Scientist: What surface does this nanobody cover on its target, a nucleotidyltransferase domain-containing protein from the FCB group?

The target is: MEHQEIWLNEEKFGLSKKEILKINSVFEKFPQVQKVVIFGSRVKGNYKKYSDIDLTLIGENISQKTLYNIQLSLDDLYLPYVFDINIKEKITNSEFVDHIERVGLVFYQNNQ

The starting binder is: QVQLVETGGGLVQPGGSLRLSCTASGFTIGSYHMNWVRQAPGKGLEWLSGIYRKHSTTYYVDSVKGRFTISRDNAKNTLYLQMNSLQPDDTAVYFCARHGPGGEGGIGRFAYWGQGTQVTVSS

Backbone model:
Amino acid sequence: MEHQEIWLNEEKFGLSKKEILKINSVFEKFPQVQKVVIFGSRVKGNYKKYSDIDLTLIGENISQKTLYNIQLSLDDLYLPYVFDINIKEKITNSEFVDHIERVGLVFYQNNQ
Amino acid sequence: QVQLVETGGGLVQPGGSLRLSCTASGFTIGSYHMNWVRQAPGKGLEWLSGIYRKHSTTYYVDSVKGRFTISRDNAKNTLYLQMNSLQPDDTAVYFCARHGPGGEGGIGRFAYWGQGTQVTVSS
């Protein structure tokens, strides 16, 4: 991927800056998550107002328990979106991985 | 009044199967994230499986993945755990649990759970 940057401008993903900060505050609580990549309609520009937010998590040793806790924490933000989240290292379909790498944009990066 | 009642436990031989049921009252089971947890003798609670409220996406701890299946029937307001290939170390009291909204249940905490059902796996 040639360009993957954290984009905090609310227009880019159809999300407000406030919403993006709330979402990223969840990821900050999980040090196993080193990077989050957004893909799908919100990157392609063909999303509806409340379209799903498609995310892939990148990091080491992200367990199903961790993924579930992330999902629950995002739901507890009470935002009007459904988060569709996977773990990149556990995706078995190579075409899907290639797609995410080709079109995905960085949503969150752990800069510690 | 939120209530969860687990049934279906019992004594089973190694390699056997059981299906646990959890009937909910006082709330609509499909509106909440639901979980199965267990407590083996002398041990703490172990989270086993969860089902996400909207898309019915399921999650499992590695030790039960492939052997256990969580499901729900919203019309019957019931959560299920199908347990296959049971082994002696699966012996425990099994609870269903509702994840609380926001800070009430918190991350990793359950606001409501039932009384549990005993599963014993022995030859």

Colleague: Mostly a helical face, where target Leu67, Tyr68 and Leu72 offer hydrophobic packing beside acidic Asp75 and Asp76. Numbering is sequential along each chain, not by antibody convention. All structures and binding outcomes here are computed, not measured.

Scientist: In the first round, does changing binder tyrosine 59 to leucine favour binding?

Colleague: It is predicted to disfavour it. This CDR2 tyrosine rests against target Leu67 and Tyr68. The variant has no reliable pose, but leucine probably cannot replace the ring's broad surface.

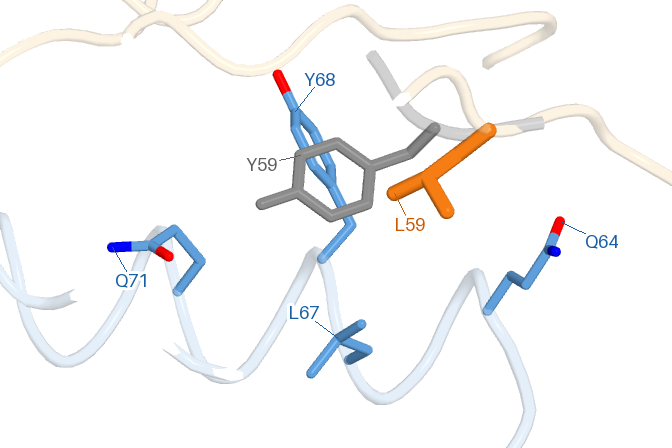
Tyrosine 59 to leucine, old side chain gray and new orange, with target Leu67 and Tyr68 in blue. Each close-up shows one of several predicted models, with close polar atoms joined by dashes; the text follows the consensus of the predictions, so the two can differ.

Scientist: What should I expect from threonine 57 to serine, histidine 99 to arginine and proline 101 to arginine together?

Colleague: Diminished predicted binding. In CDR3, His99 contacts target Leu72 and hydrogen-bonds to target Asp76, while Pro101 only grazes the surface. Thr57 in CDR2 makes no lasting contact. Losing His99 may matter most, but nothing isolates it.

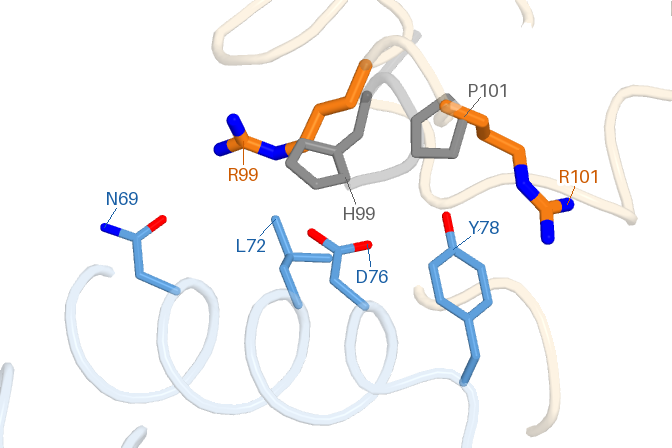
Histidine 99 to arginine and proline 101 to arginine, overlaid on the earlier pose, with target Leu72, Asp76 and Tyr78.

Scientist: Would it bind better or worse after glycine 50 to phenylalanine?

Colleague: Worse, by prediction. Gly50 in CDR2 just brushes target Tyr68. The variant's placement is uncertain, but there may be no room for a ring.

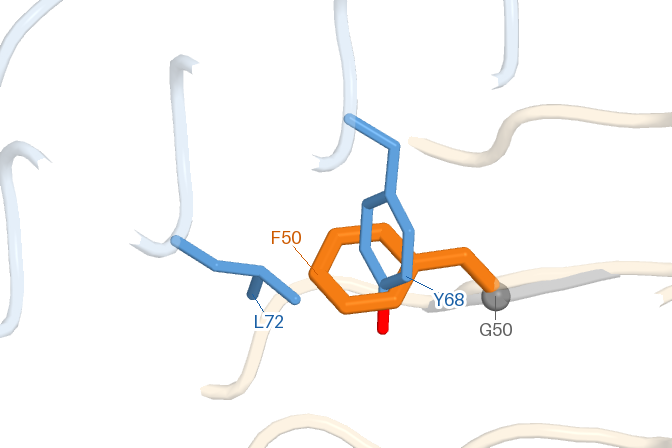
Glycine 50 to phenylalanine, overlaid on the earlier pose, with target Tyr68 and Leu72.

Scientist: With glycine 50 to tyrosine, would binding get stronger?

Colleague: No, it is expected to weaken. A hydroxyl makes the ring more polar but would not relieve crowding against target Tyr68.

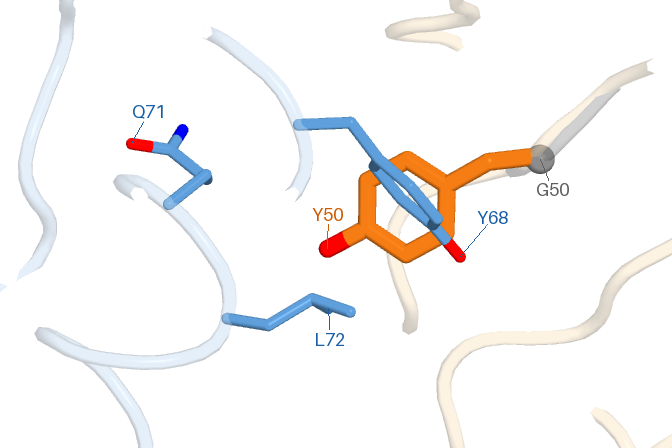
Glycine 50 to tyrosine, overlaid on the earlier pose, with target Tyr68, Gln71 and Leu72.

Scientist: What is your best estimate for glycine 100 to asparagine?

Colleague: It preserves predicted binding. This CDR3 glycine has no steady target partner, and the variant's pose is too uncertain to explain more. The starting design stays.

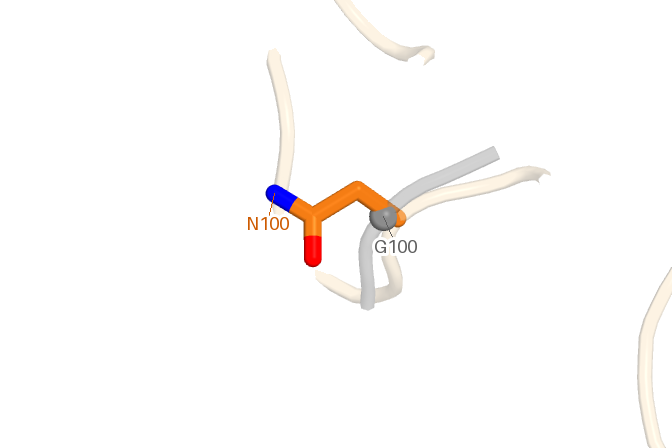
Glycine 100 to asparagine, with no target residue close enough to draw.

Scientist: Does tyrosine 59 to arginine leave binding intact?

Colleague: No, it impairs modelled binding. No dependable pose emerges, but a flexible, charged chain seems a poor replacement for a ring lying against target Leu67 and Tyr68.

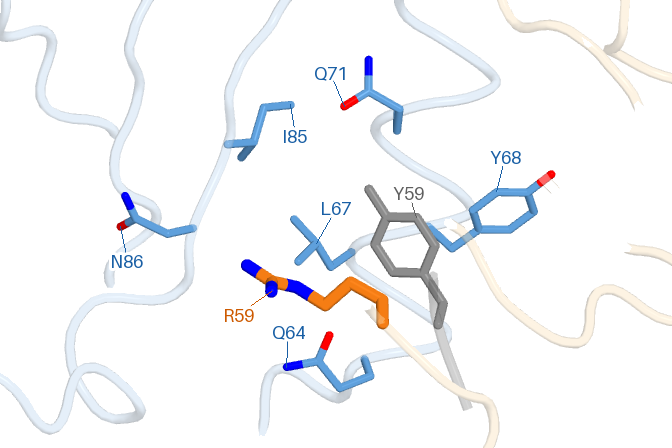
Tyrosine 59 to arginine, with target Gln64, Leu67, Tyr68 and Gln71.

Scientist: Does combining glycine 50 to proline, tyrosine 52 to phenylalanine and glycine 108 to alanine favour binding?

Colleague: The prediction disfavours it. In CDR2, Tyr52 lies against target Gln71 and loses its hydroxyl, while proline constrains the backbone near target Tyr68. Gly108 in CDR3 has no stable contact. Without a trustworthy pose, the cause stays open.

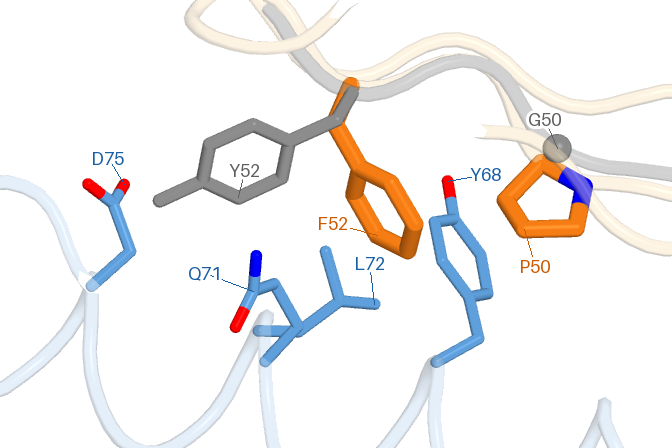
Tyrosine 52 to phenylalanine and glycine 50 to proline, overlaid on the earlier pose, with target Tyr68 and Gln71.

Scientist: What is the expected effect of histidine 33 to lysine, tyrosine 52 to serine and histidine 55 to phenylalanine?

Colleague: They are expected to diminish binding. His33 in CDR1 contacts target Leu72 and hydrogen-bonds to target Asp75, while Tyr52 and His55 in CDR2 meet target Gln71 and Val82. All these contacts are put at risk together, and the new arrangement is unresolved.

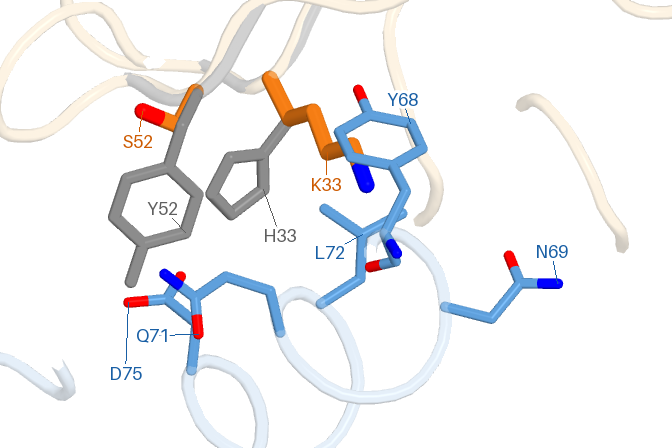
Histidine 33 to lysine and tyrosine 52 to serine, overlaid on the earlier pose, with target Gln71, Leu72 and Asp75.

Scientist: Better or worse with glycine 50 to tyrosine, tyrosine 59 to valine and glycine 102 to leucine?

Colleague: Worse, as modelled, with no clear pose. Tyrosine at 50 is already unfavourable alone. This round also removes the Tyr59 ring and may disturb a backbone hydrogen bond from CDR3's Gly102 to target Tyr78.

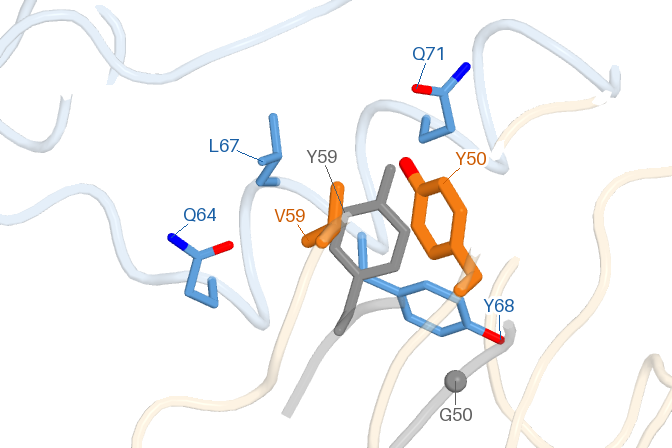
Tyrosine 59 to valine and glycine 50 to tyrosine, with target Leu67, Tyr68 and Gln71.

Scientist: Would tyrosine 59 to serine strengthen binding?

Colleague: No, it is predicted to weaken instead. Serine is probably too short to cover target Leu67 and Tyr68. Hydrophobic, charged and small polar replacements all fall short, which suggests the ring matters.

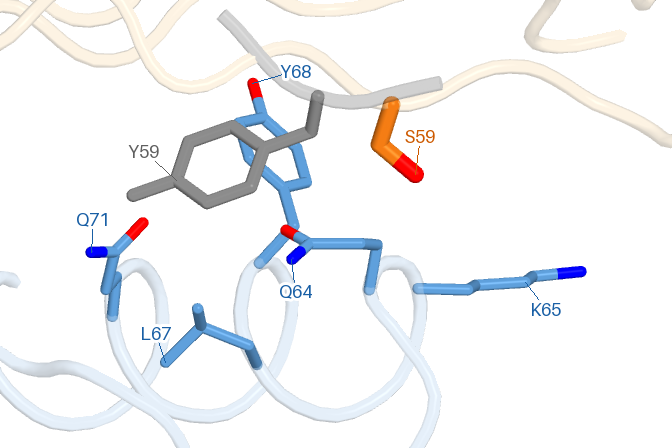
Tyrosine 59 to serine, with target Gln64, Leu67 and Tyr68.

Scientist: Your estimate for glycine 50 to glutamate?

Colleague: It weakens computed binding. Its contacts are uncertain, but it adds bulk near target Tyr68, as the rings do, which fits a shortage of space.

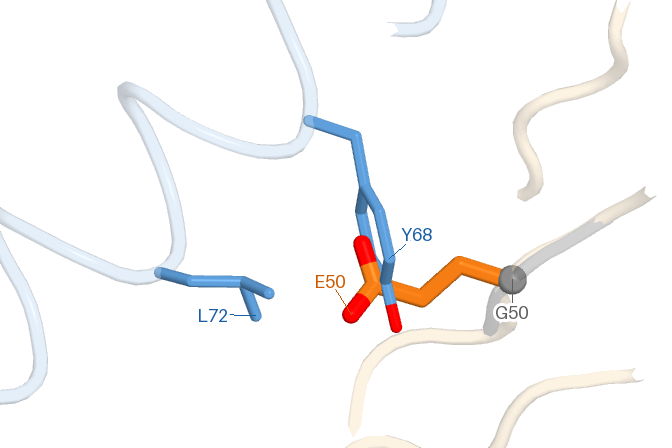
Glycine 50 to glutamate, overlaid on the earlier pose, with target Tyr68 and Leu72.

Scientist: Does arginine 109 to glycine leave binding intact?

Colleague: Yes, and predicted binding improves, making this the best design so far. Neither residue at this CDR3 position holds a target contact, so contacts don't explain the gain. Glycine may let the loop settle differently.

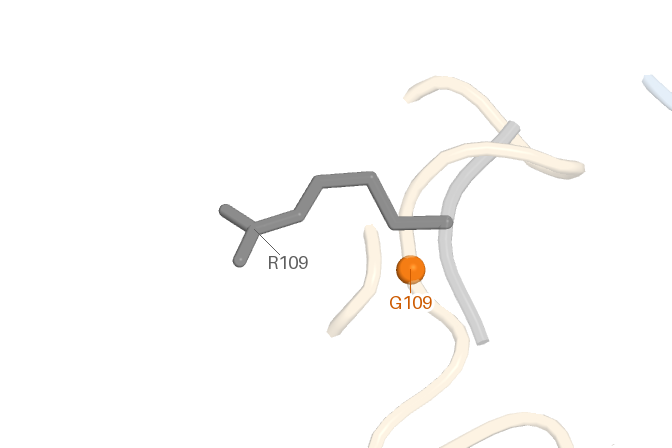
Arginine 109 to glycine, with no target residue close enough to draw.

Scientist: On that background, does arginine 53 to tyrosine favour or disfavour binding?

Colleague: Neither, by prediction. Arg53 in CDR2 forms a salt bridge with target Asp75, which tyrosine only skims. That bridge seems dispensable here, but with no gain, arginine stays.

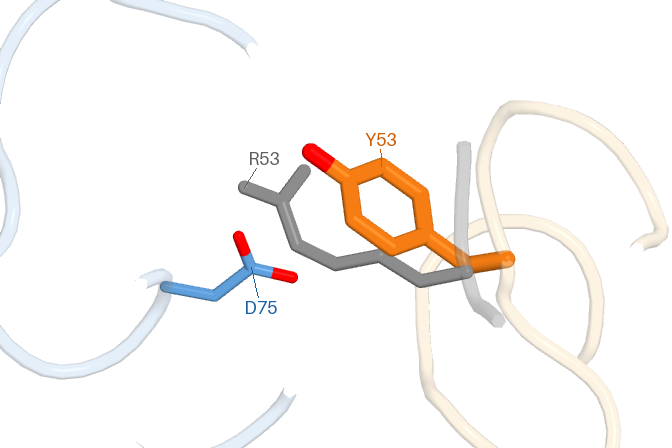
Arginine 53 to tyrosine, with target Asp75.

Scientist: What should I expect from histidine 33 to serine, tyrosine 52 to leucine and glycine 105 to glutamate?

Colleague: Enhanced predicted binding, so all three carry forward. Binder Leu52 keeps the contact with target Gln71 and adds packing against target Tyr68, a good partner for a hydrophobic chain. Binder Ser33 gives up the hydrogen bond to target Asp75 and only grazes target Tyr68 and Leu72. Glu105 in CDR3 loses glycine's faint touch on target Asn69.

Elsewhere, binder Met34 gains a backbone hydrogen bond to target Tyr68, as in the starting design, and binder Lys54 bonds to target Tyr81's backbone. Binder Tyr60 and Ile107 lose backbone bonds to target Gln64 and Asn69 respectively, and Ile107 leaves target Tyr68. No single substitution can take the credit.

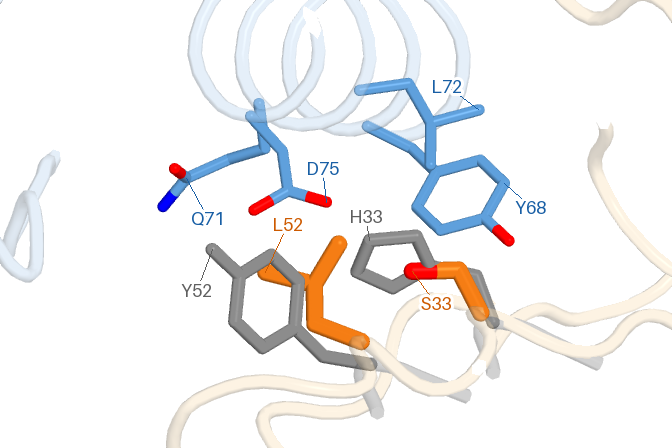
Tyrosine 52 to leucine and histidine 33 to serine, with target Tyr68, Gln71, Leu72 and Asp75.

Scientist: Better or worse after asparagine 35 to leucine, proline 101 to leucine and glycine 106 to asparagine?

Colleague: Worse, the prediction says. Leu35 in CDR1 still meets target Tyr68 but cannot make asparagine's hydrogen bond to it. In CDR3, Asn106 loses glycine's backbone bond to target Ser73, and Leu101 only brushes target Tyr78. The lost bonds may outweigh new packing of binder Phe110 against target Tyr68 and Leu72.

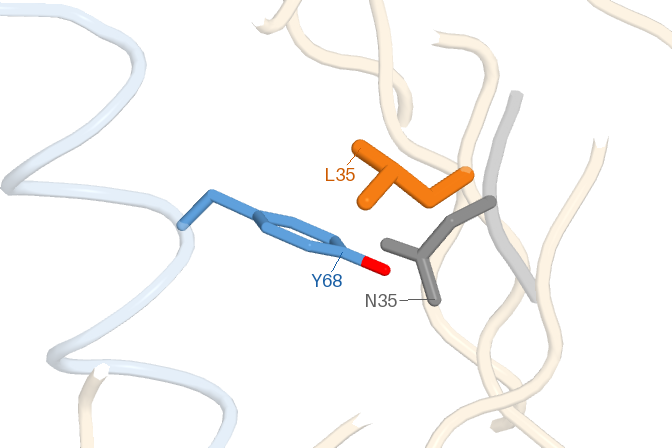
Asparagine 35 to leucine, with target Tyr68.

Scientist: With histidine 55 to arginine, would binding get stronger?

Colleague: Yes, it is predicted to, and this becomes the best design so far. Arg55 keeps the packing against target Val82 and adds a salt bridge to target Asp52. Its longer reach and positive charge probably explain the gain.

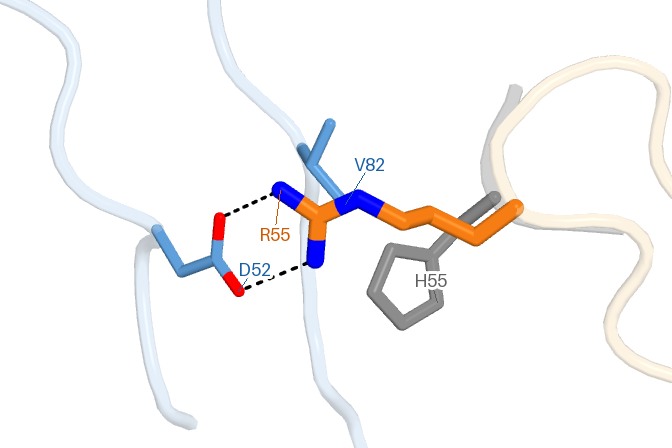
Histidine 55 to arginine, with target Asp52 and Val82.

Scientist: Does serine 31 to aspartate strengthen, weaken or preserve binding?

Colleague: Preserves it, by the computed estimate. This CDR1 position has no lasting target contact with either side chain, and serine stays.

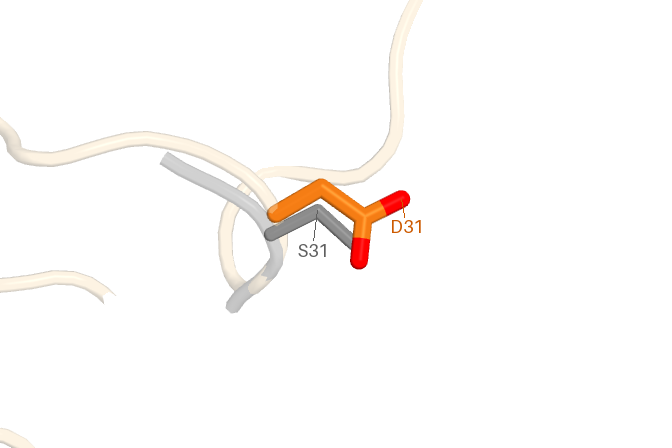
Serine 31 to aspartate, with no target residue close enough to draw.

Scientist: Does lysine 54 to arginine leave binding intact?

Colleague: Yes, predicted binding is essentially untouched, so lysine stays. Either CDR2 residue forms a salt bridge with target Asp75 and bonds to target Tyr81's backbone. Arginine also reaches target Leu79's backbone, but binder Glu104 now sits near target Asp76, and that repulsion may cancel the benefit.

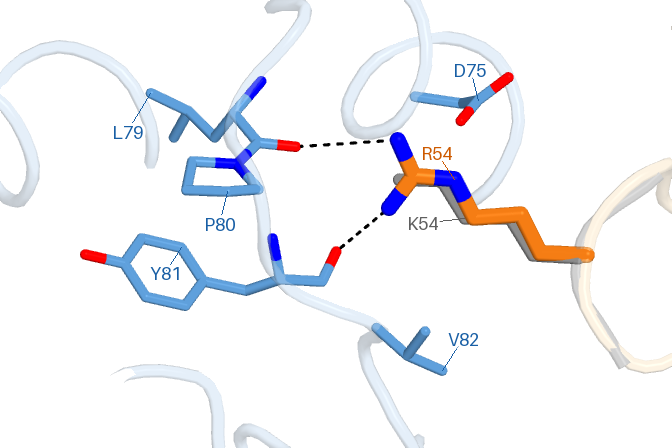
Lysine 54 to arginine, with target Asp75, Leu79 and Tyr81.

Scientist: Which design is best overall?

Colleague: The one combining histidine 33 to serine, tyrosine 52 to leucine, histidine 55 to arginine, glycine 105 to glutamate and arginine 109 to glycine. Its predicted binding is far better than the starting design's, and its interface is confidently modelled.

Its sequence is: QVQLVETGGGLVQPGGSLRLSCTASGFTIGSYSMNWVRQAPGKGLEWLSGILRKRSTTYYVDSVKGRFTISRDNAKNTLYLQMNSLQPDDTAVYFCARHGPGGEEGIGGFAYWGQGTQVTVSS

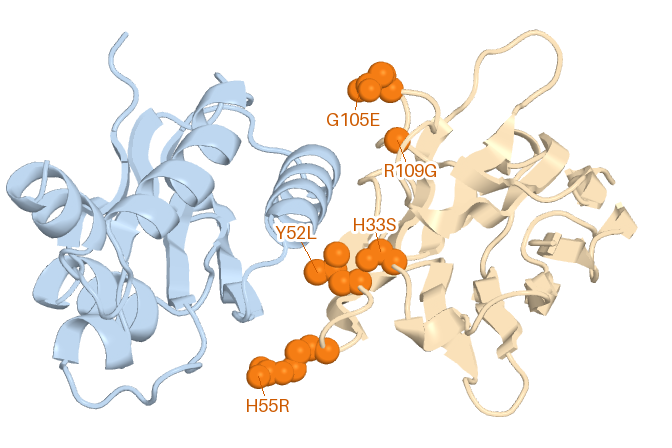
The whole final complex, target pale blue and binder pale orange, with side chains that differ from the start as orange spheres.

Scientist: So what does this target want from a binder?

Colleague: The predictions favour surrounding target Tyr68 with packing from binder Leu52, Tyr59 and framework Trp47, plus hydrogen bonds from binder Asn35 and the Met34 backbone. They favour basic or hydrogen-bonding partners for the target's acids: binder Arg55 for Asp52, binder Lys54 and Arg53 for Asp75, and binder His99 for Asp76, although position 53 also tolerates tyrosine.

They disfavour adding bulk at binder Gly50 or trading Tyr59 for a non-aromatic residue. Replacing binder Asn35 or His99 also looks risky, though that evidence comes only from combined substitutions.